# Substitutions in a minibinder against the cysteine protease Prp

The binder covered a largely helical surface of the ribosomal processing cysteine protease Prp from Eubacteriales, where small and hydrophobic side chains lie among asparagines and acidic residues. All structures and binding outcomes described here were computed by a predictive model, not measured.

Target sequence: MIDIIFYTKNDKKYSFECSGHAGYSDYGNDIVCSAVSALVINCINSINELTDSKTKLDSDDENGGYLKFEVESALSSDVSILIESLYLGLNEIKKNYNNYIDLHIEEV

Starting binder, 72 residues: SRRAMLRRMRRIAEVFSERFEDQRDDFERIADEIDEILDGDLSDEELARLLVRQAALLARAAIRAIREDANR

Structure prediction before any mutation:
């Protein structure tokens, strides 16, 4: 089970956190983990290369299964749209693999 | 690093190419292009641009594969 939490402030997503990769990452047999990773990588790289936002990325790839990404600067509309696009893509994965992914939103 | 991210993306493309026969050529092409990028002597600016390009291609192909699998 992959757990993904999006954090919102004033109903705008500014951060997300992923956990739960370790139990299923044997030679990349977990297609759900791979799909989530592809979307997360695209979102993070798009924000970092296409916008001037300051961001923080915490990950633990050695033990598998943890990543937290956060926008530290003021949230521009461009960055907000990119994070929302990630959320929509993760919902597409959840629709097809409902029992493998939990997707939550938490207002701070 | 950007090179470590490209290697991770290459592994993801490989997983999809082995799992999804209908899109295998697309994922093999993405992986081959990543190999060319990693073999090249590219500036940091060129690497950044190509990383964004490959990440977008991989994400699009992955979602398409997931959708087409669900329709079977």
């Amino acid at each position: 089970m992959i757990d993904i939490i999006f954090y919102t402030k004033n109903d705008k997503k500014y951060s997300f956190e992923c956990s739960g990769h370790a139990g299923y990452s044997d030679y990349g047999n977990d297609i759900v983990c791979s799909a989530v990773s592809a979307l997360v990588i695209n979102c993070i790289n798009s924000i970092n290369e296409l916008t001037d936002s300051k961001t923080k990325l915490d990950s633990d790839d050695e033990n598998g299964g943890y990543l937290k990404f956060e926008v530290e600067s003021a949230l521009s509309s461009d960055v907000s749209i990119l994070i929302e696009s990630l959320y929509l893509g993760l919902n597409e994965i959840k629709k097809n693999y409902n029992n493998y992914i939990d997707l939550h939103i938490e207002e701070v | 690093s950007r090179r470590a991210m490209l290697r991770r993306m290459r592994r993801i493309a490989e997983v999809f190419s082995e799992r999804f026969e209908d899109q295998r050529d697309d994922f093999e092409r993405i992986a081959d292009e990543i190999d060319e990028i990693l073999d090249g002597d590219l500036s940091d600016e060129e690497l950044a641009r190509l990383l964004v390009r490959q990440a977008a291609l991989l994400a699009r192909a992955a979602i398409r594969a997931i959708r087409e699998d669900a329709n079977r």

Binder helix 1 ran along target residues I31 to E49, while helix 3 reached from E49 past N42 to E92, N96 and Y97. Each variant was built on and compared with the baseline, the best design up to that point, initially the starting binder.

## Target N42 and the ends of helix 1

A59L enlarged a helix 3 alanine that rested against target N42. Predicted binding was greatly reduced. The model could not place the variant reliably, suggesting that leucine needed more room than this site offered.

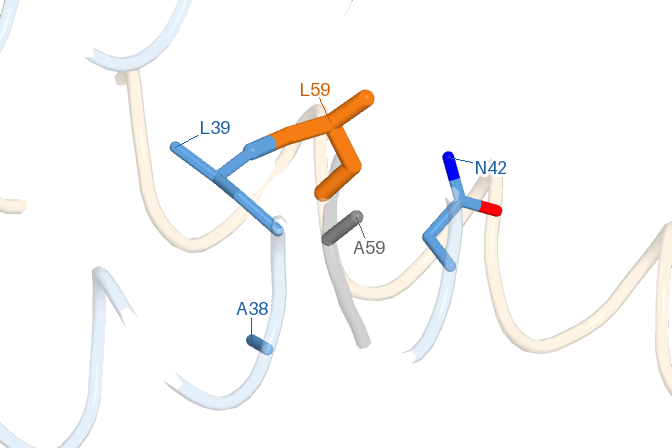
A59L near target A38, L39 and N42, with the old side chain gray, the new one orange and target residues blue. Throughout, dashed lines are the polar contacts of just the one model drawn; a bond that most other predictions lack is treated as absent in the text.

R19P replaced an arginine that lay against target I31 at the end of helix 1. The variant was predicted to bind far more weakly, and no dependable complex emerged. Proline lacks both arginine's reach and a backbone amide hydrogen, so it may have lost the contact and distorted the helix.

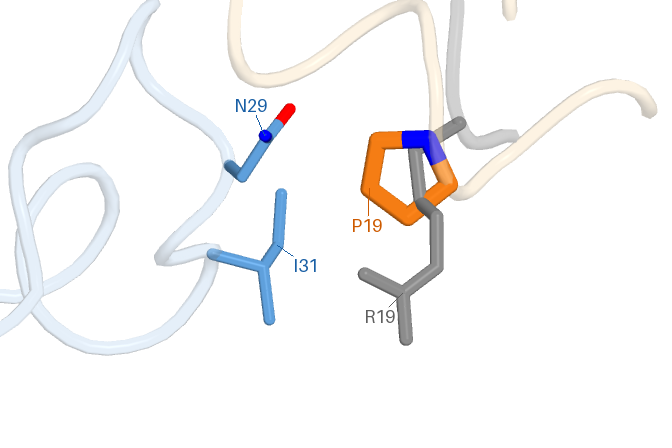
R19P beside target N29 and I31, with the variant laid onto the earlier design's pose.

R2K and E18Y were combined in helix 1, where R2 formed a salt bridge with target E49 and E18 had no steady target contact. Predicted binding fell. K2 only grazed E49, which binder A48 now packed against, and Y18 found no stable partner. The shorter lysine may have paired less well with the carboxylate, but the substitutions were not separated.

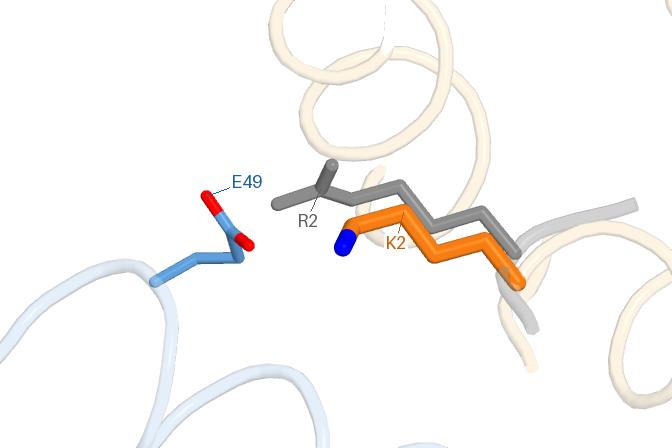
R2K and target E49.

## The helix 1 face and neighboring helix 3 contacts

I12E was paired with E18Y, which again altered a position without a steady contact. Binder I12 had packed on target S34, S37 and A38. Predicted binding dropped sharply, and the binder's position became uncertain. Burying a carboxylate against these small, uncharged residues was a plausible cost, although Y18 may have contributed.

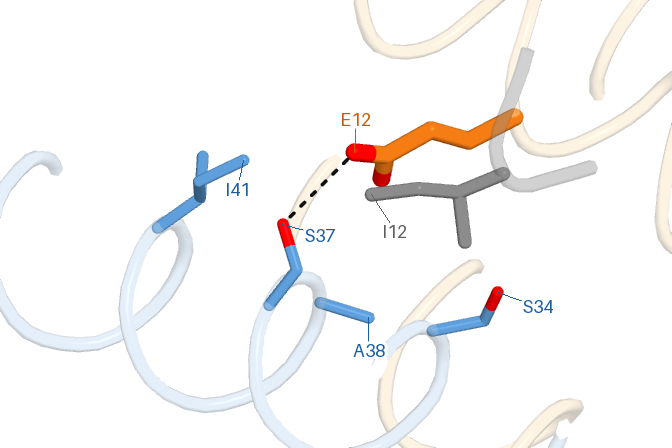
I12E among target S34, S37, A38 and I41.

F16Q and V52I changed a helix 1 phenylalanine covering target I31, S34 and A35, and a helix 3 valine contacting N45 and E49. The pair was predicted to bind much more weakly. With no trustworthy structure, loss of the aromatic surface could not be distinguished from crowding at position 52.

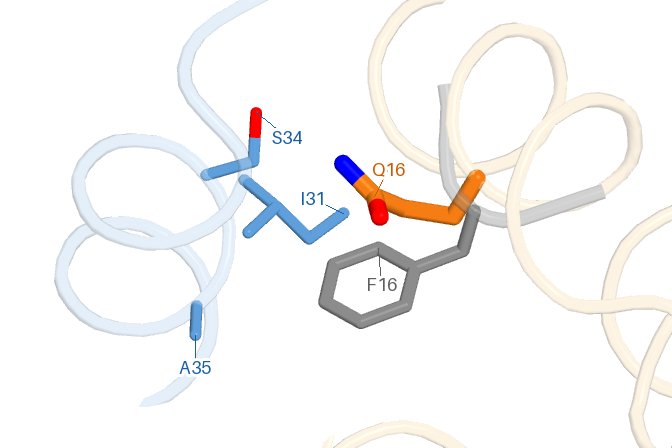
F16Q near target I31, S34 and A35, with the variant superimposed on the earlier design's pose.

R8H and V15Y came next, both in helix 1. R8 had packed on target I41 and formed a salt bridge with D61, while V15 had lightly touched I31 and S34. Predicted binding was reduced, and the complex was poorly defined. Histidine, shorter and mostly neutral, would be unlikely to keep the salt bridge, and tyrosine may have fitted poorly.

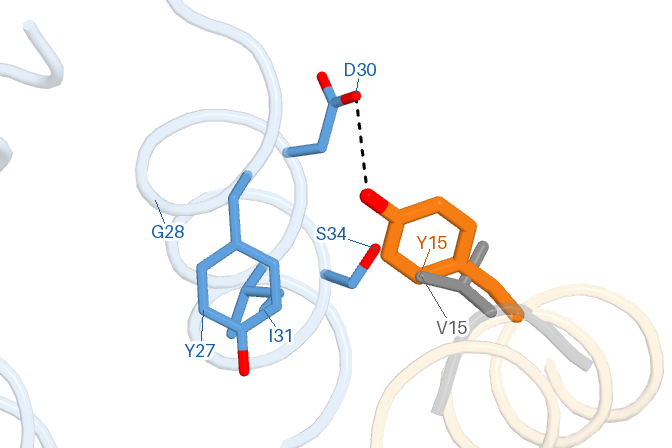
V15Y near target Y27, D30, I31 and S34.

M5Y and I66T altered opposite ends of the interface, where binder M5 met target I41 and binder I66 met N96 and Y97. A large loss of predicted binding followed, without a settled binding mode. Either a rigid ring replacing flexible methionine or the smaller, more polar threonine could have disrupted packing.

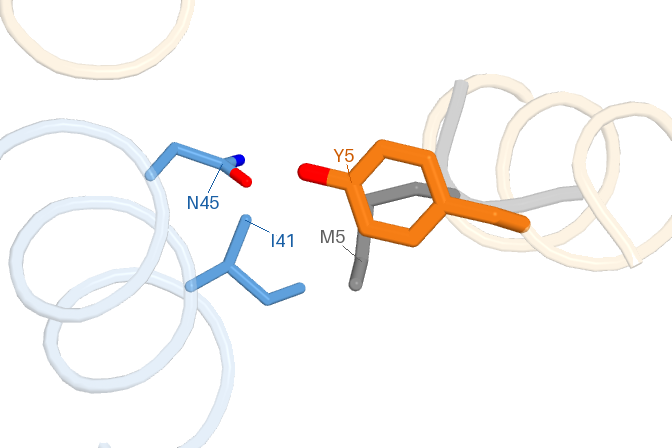
M5Y beside target I41 and N45, with the variant overlaid on the earlier design's pose.

## The surface from target I31 to N45

V15M lengthened the binder valine that skimmed target I31 and S34. The variant was predicted to bind more weakly. M15 made only marginal contact with D30 and S34, while binder R8 lost its salt bridge to D61 and I12 lost its packing on A38. The longer side chain may have nudged helix 1 out of place.

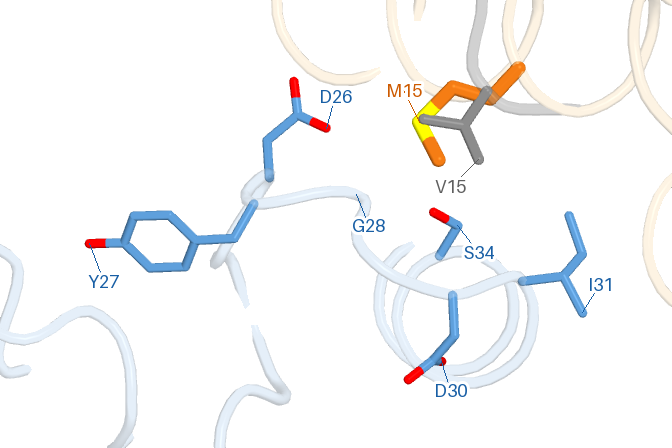
V15M near target D30, I31 and S34.

F16I and F20Y modified two binder rings, with F16 on target I31, S34 and A35, and F20, in the loop after helix 1, on I31. Predicted binding declined. The binder shifted, placing I16 on D30 and I31, while Y20 packed on Y27 and D30 and hydrogen-bonded to D30 and the Y27 backbone. Binder A62 and A65 gained contacts with target A35 and I31, respectively, but I12 left A38 and R19 left I31. The new interactions apparently did not make up for the original packing.

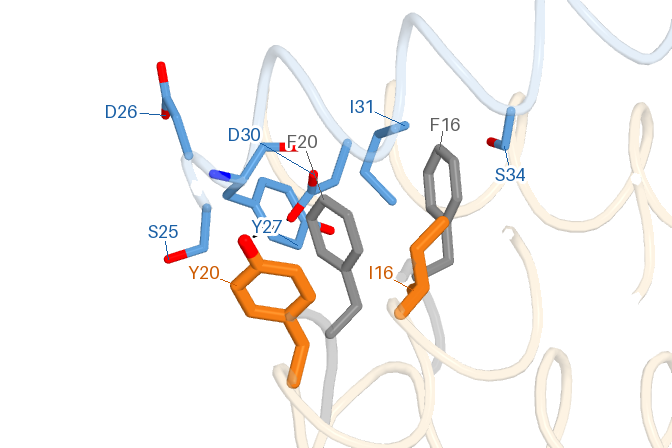
F16I and F20Y near target Y27, D30, I31 and S34, with the old binder laid onto the new pose.

I12F and V15R enlarged both the binder isoleucine on target S34, S37 and A38 and the valine grazing I31 and S34. Predicted binding was far weaker, and no reliable arrangement was found. Two bulky side chains one turn apart may have held helix 1 off the target.

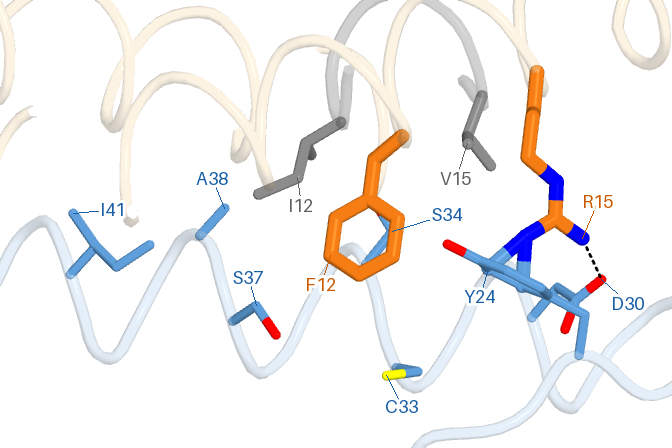
I12F and V15R near target D30, S34, S37 and A38.

V15A trimmed the same valine at the edge of target I31 and S34. This reduced predicted binding. A15 kept only a faint contact with S34, so a little hydrophobic cover over I31 may have been lost.

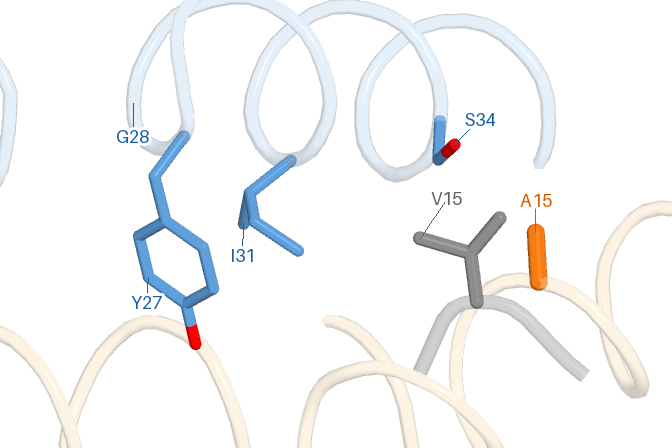
V15A near target I31 and S34.

I12Y and L51H placed rings where binder I12 had met target S34, S37 and A38, and where L51, in helix 3, had met N45. The model predicted much weaker binding and gave no credible complex. The result was consistent with limited room at position 12, although every substitution there had been accompanied by another.

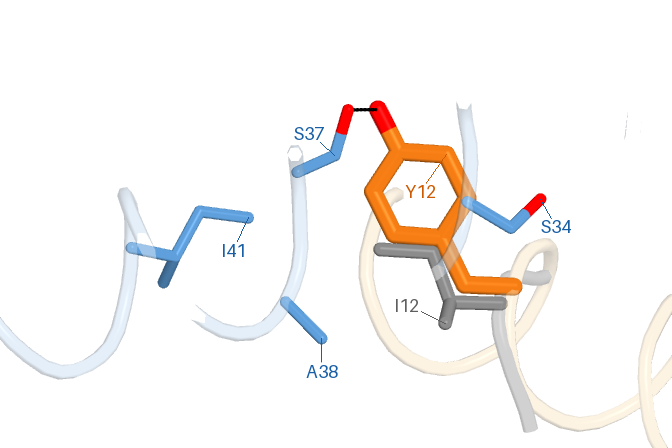
I12Y among target S34, S37, A38 and I41.

A59Y returned to the binder alanine against target N42. Predicted binding fell steeply, leaving the docking uncertain. As with leucine, the added bulk probably prevented close approach of helix 3.

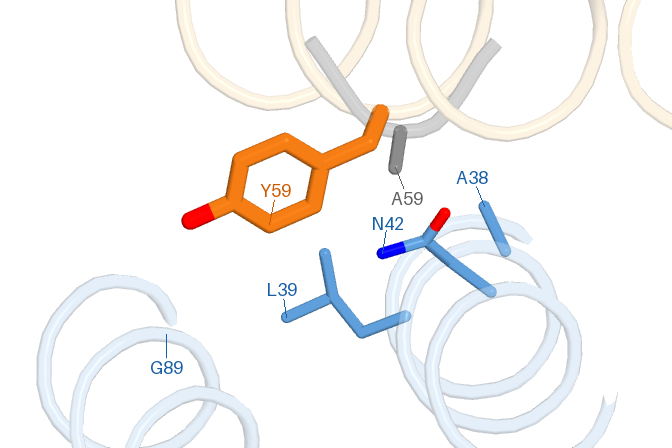
A59Y near target A38, L39, N42 and G89.

F16Q was then tested alone, removing the binder ring from target I31, S34 and A35. Predicted binding was again greatly reduced, with no well-defined complex. This substitution was therefore sufficient for a large loss, probably because a polar amide could not replace the broad nonpolar contact.

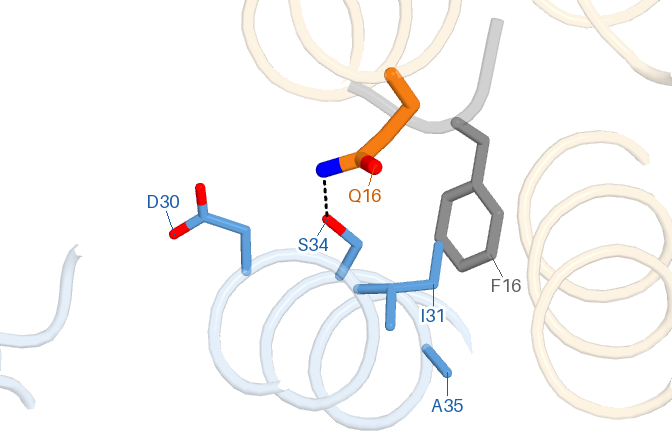
F16Q near target D30, I31, S34 and A35.

## Helix 3 and the interface margins

V15I and V52A enlarged the binder valine grazing target I31 and S34 and shortened the one on N45 and E49. Predicted binding improved, and the variant became the baseline. I15 lightly touched D30, I31 and S34, A52 just reached E49, and binder R19 gained a hydrogen bond to the target's Y27 backbone. The salt bridge from binder R2 to E49 disappeared, so it was evidently dispensable here. Isoleucine may have added cover while keeping valine's branched shape, or alanine may have eased crowding, but neither was tested alone.

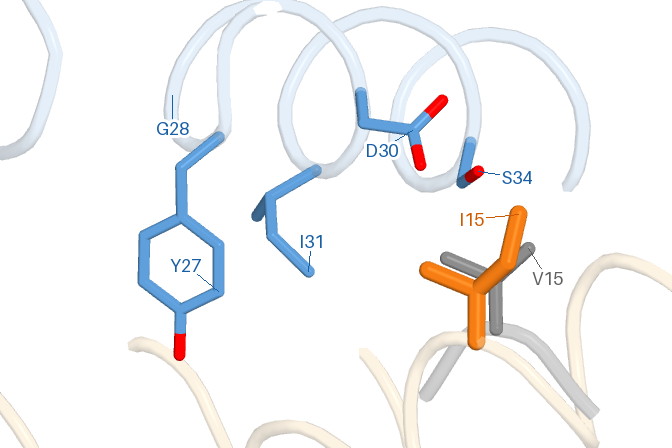
V15I near target Y27, D30, I31 and S34.

A56N replaced a helix 3 alanine that was only marginally in contact with target N42. The variant was predicted to bind more tightly and took over as the baseline. N56 formed a backbone hydrogen bond with N42, which may have steadied the helix against this polar residue.

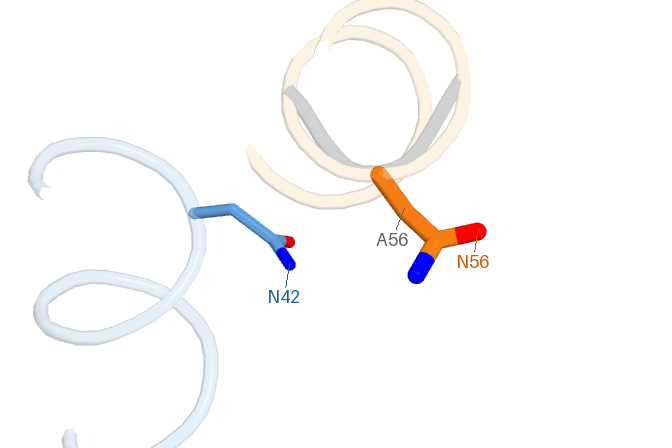
A56N and target N42.

A70L enlarged the alanine on target N96, near the end of helix 3. Predicted binding was much weaker, and the binder could not be positioned with confidence. Leucine may have been too large for this close contact, and alanine was retained.

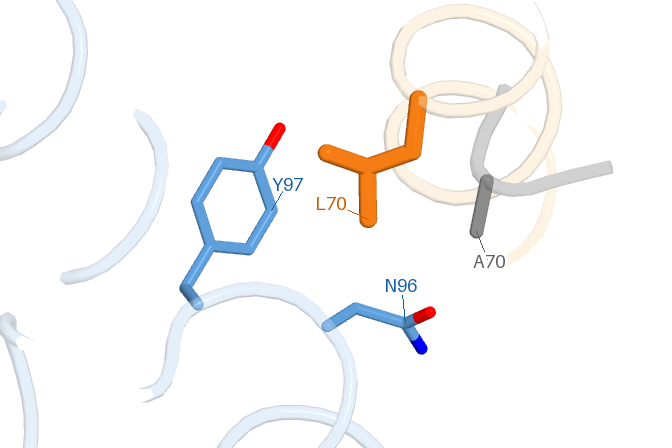
A70L near target N96 and Y97.

L51A and I63L changed two helix 3 residues, with L51 packed on target N45 and I63 by then on L39 and I93. Predicted binding improved, and both substitutions were kept. A51 made little contact with N45, while L63 retained L39 and I93 and added E92. Leucine's different branching may have suited this patch, or the alanine may have let the helix settle; their separate effects were unknown.

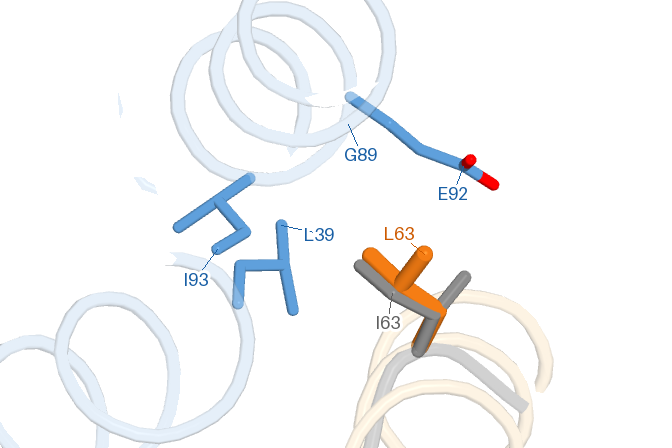
I63L among target L39, G89, E92 and I93.

## What the Prp surface favors

The best design carried V15I, L51A, V52A, A56N and I63L. It had a confidently modelled interface and was predicted to bind far more tightly than the starting binder.

Final binder: SRRAMLRRMRRIAEIFSERFEDQRDDFERIADEIDEILDGDLSDEELARLAARQANLLARAALRAIREDANR

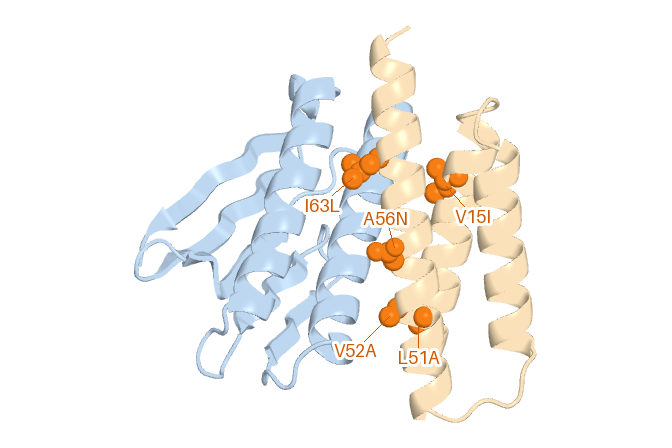
The final complex, with the target pale blue, the binder pale orange and side chains that differ from the start as orange spheres.

The predictions favored a hydrophobic helix 1 face: binder M5 and M9 on target I41, I12 on S34, S37 and A38, and F16 on I31, S34 and A35, with R19 and F20 also covering I31. At position 15, valine was preferred to alanine or methionine, and isoleucine featured in the best design. Salt bridges from binder R8 to target D61 and from R67 to E92 persisted.

On helix 3, the predictions favored alanine at 59 and 70 and asparagine at 56, beside target N42. Binder L58, L63 and I66 supplied nonpolar packing on A38, on L39 and I93, and on N96 and Y97, respectively. Alanines at 51 and 52 suited the margin by N45 and E49, though only paired substitutions supported them. The clearest changes to avoid were bulk at 59 or 70, glutamine at 16 and proline at 19, with less direct evidence against charged or aromatic residues at 12.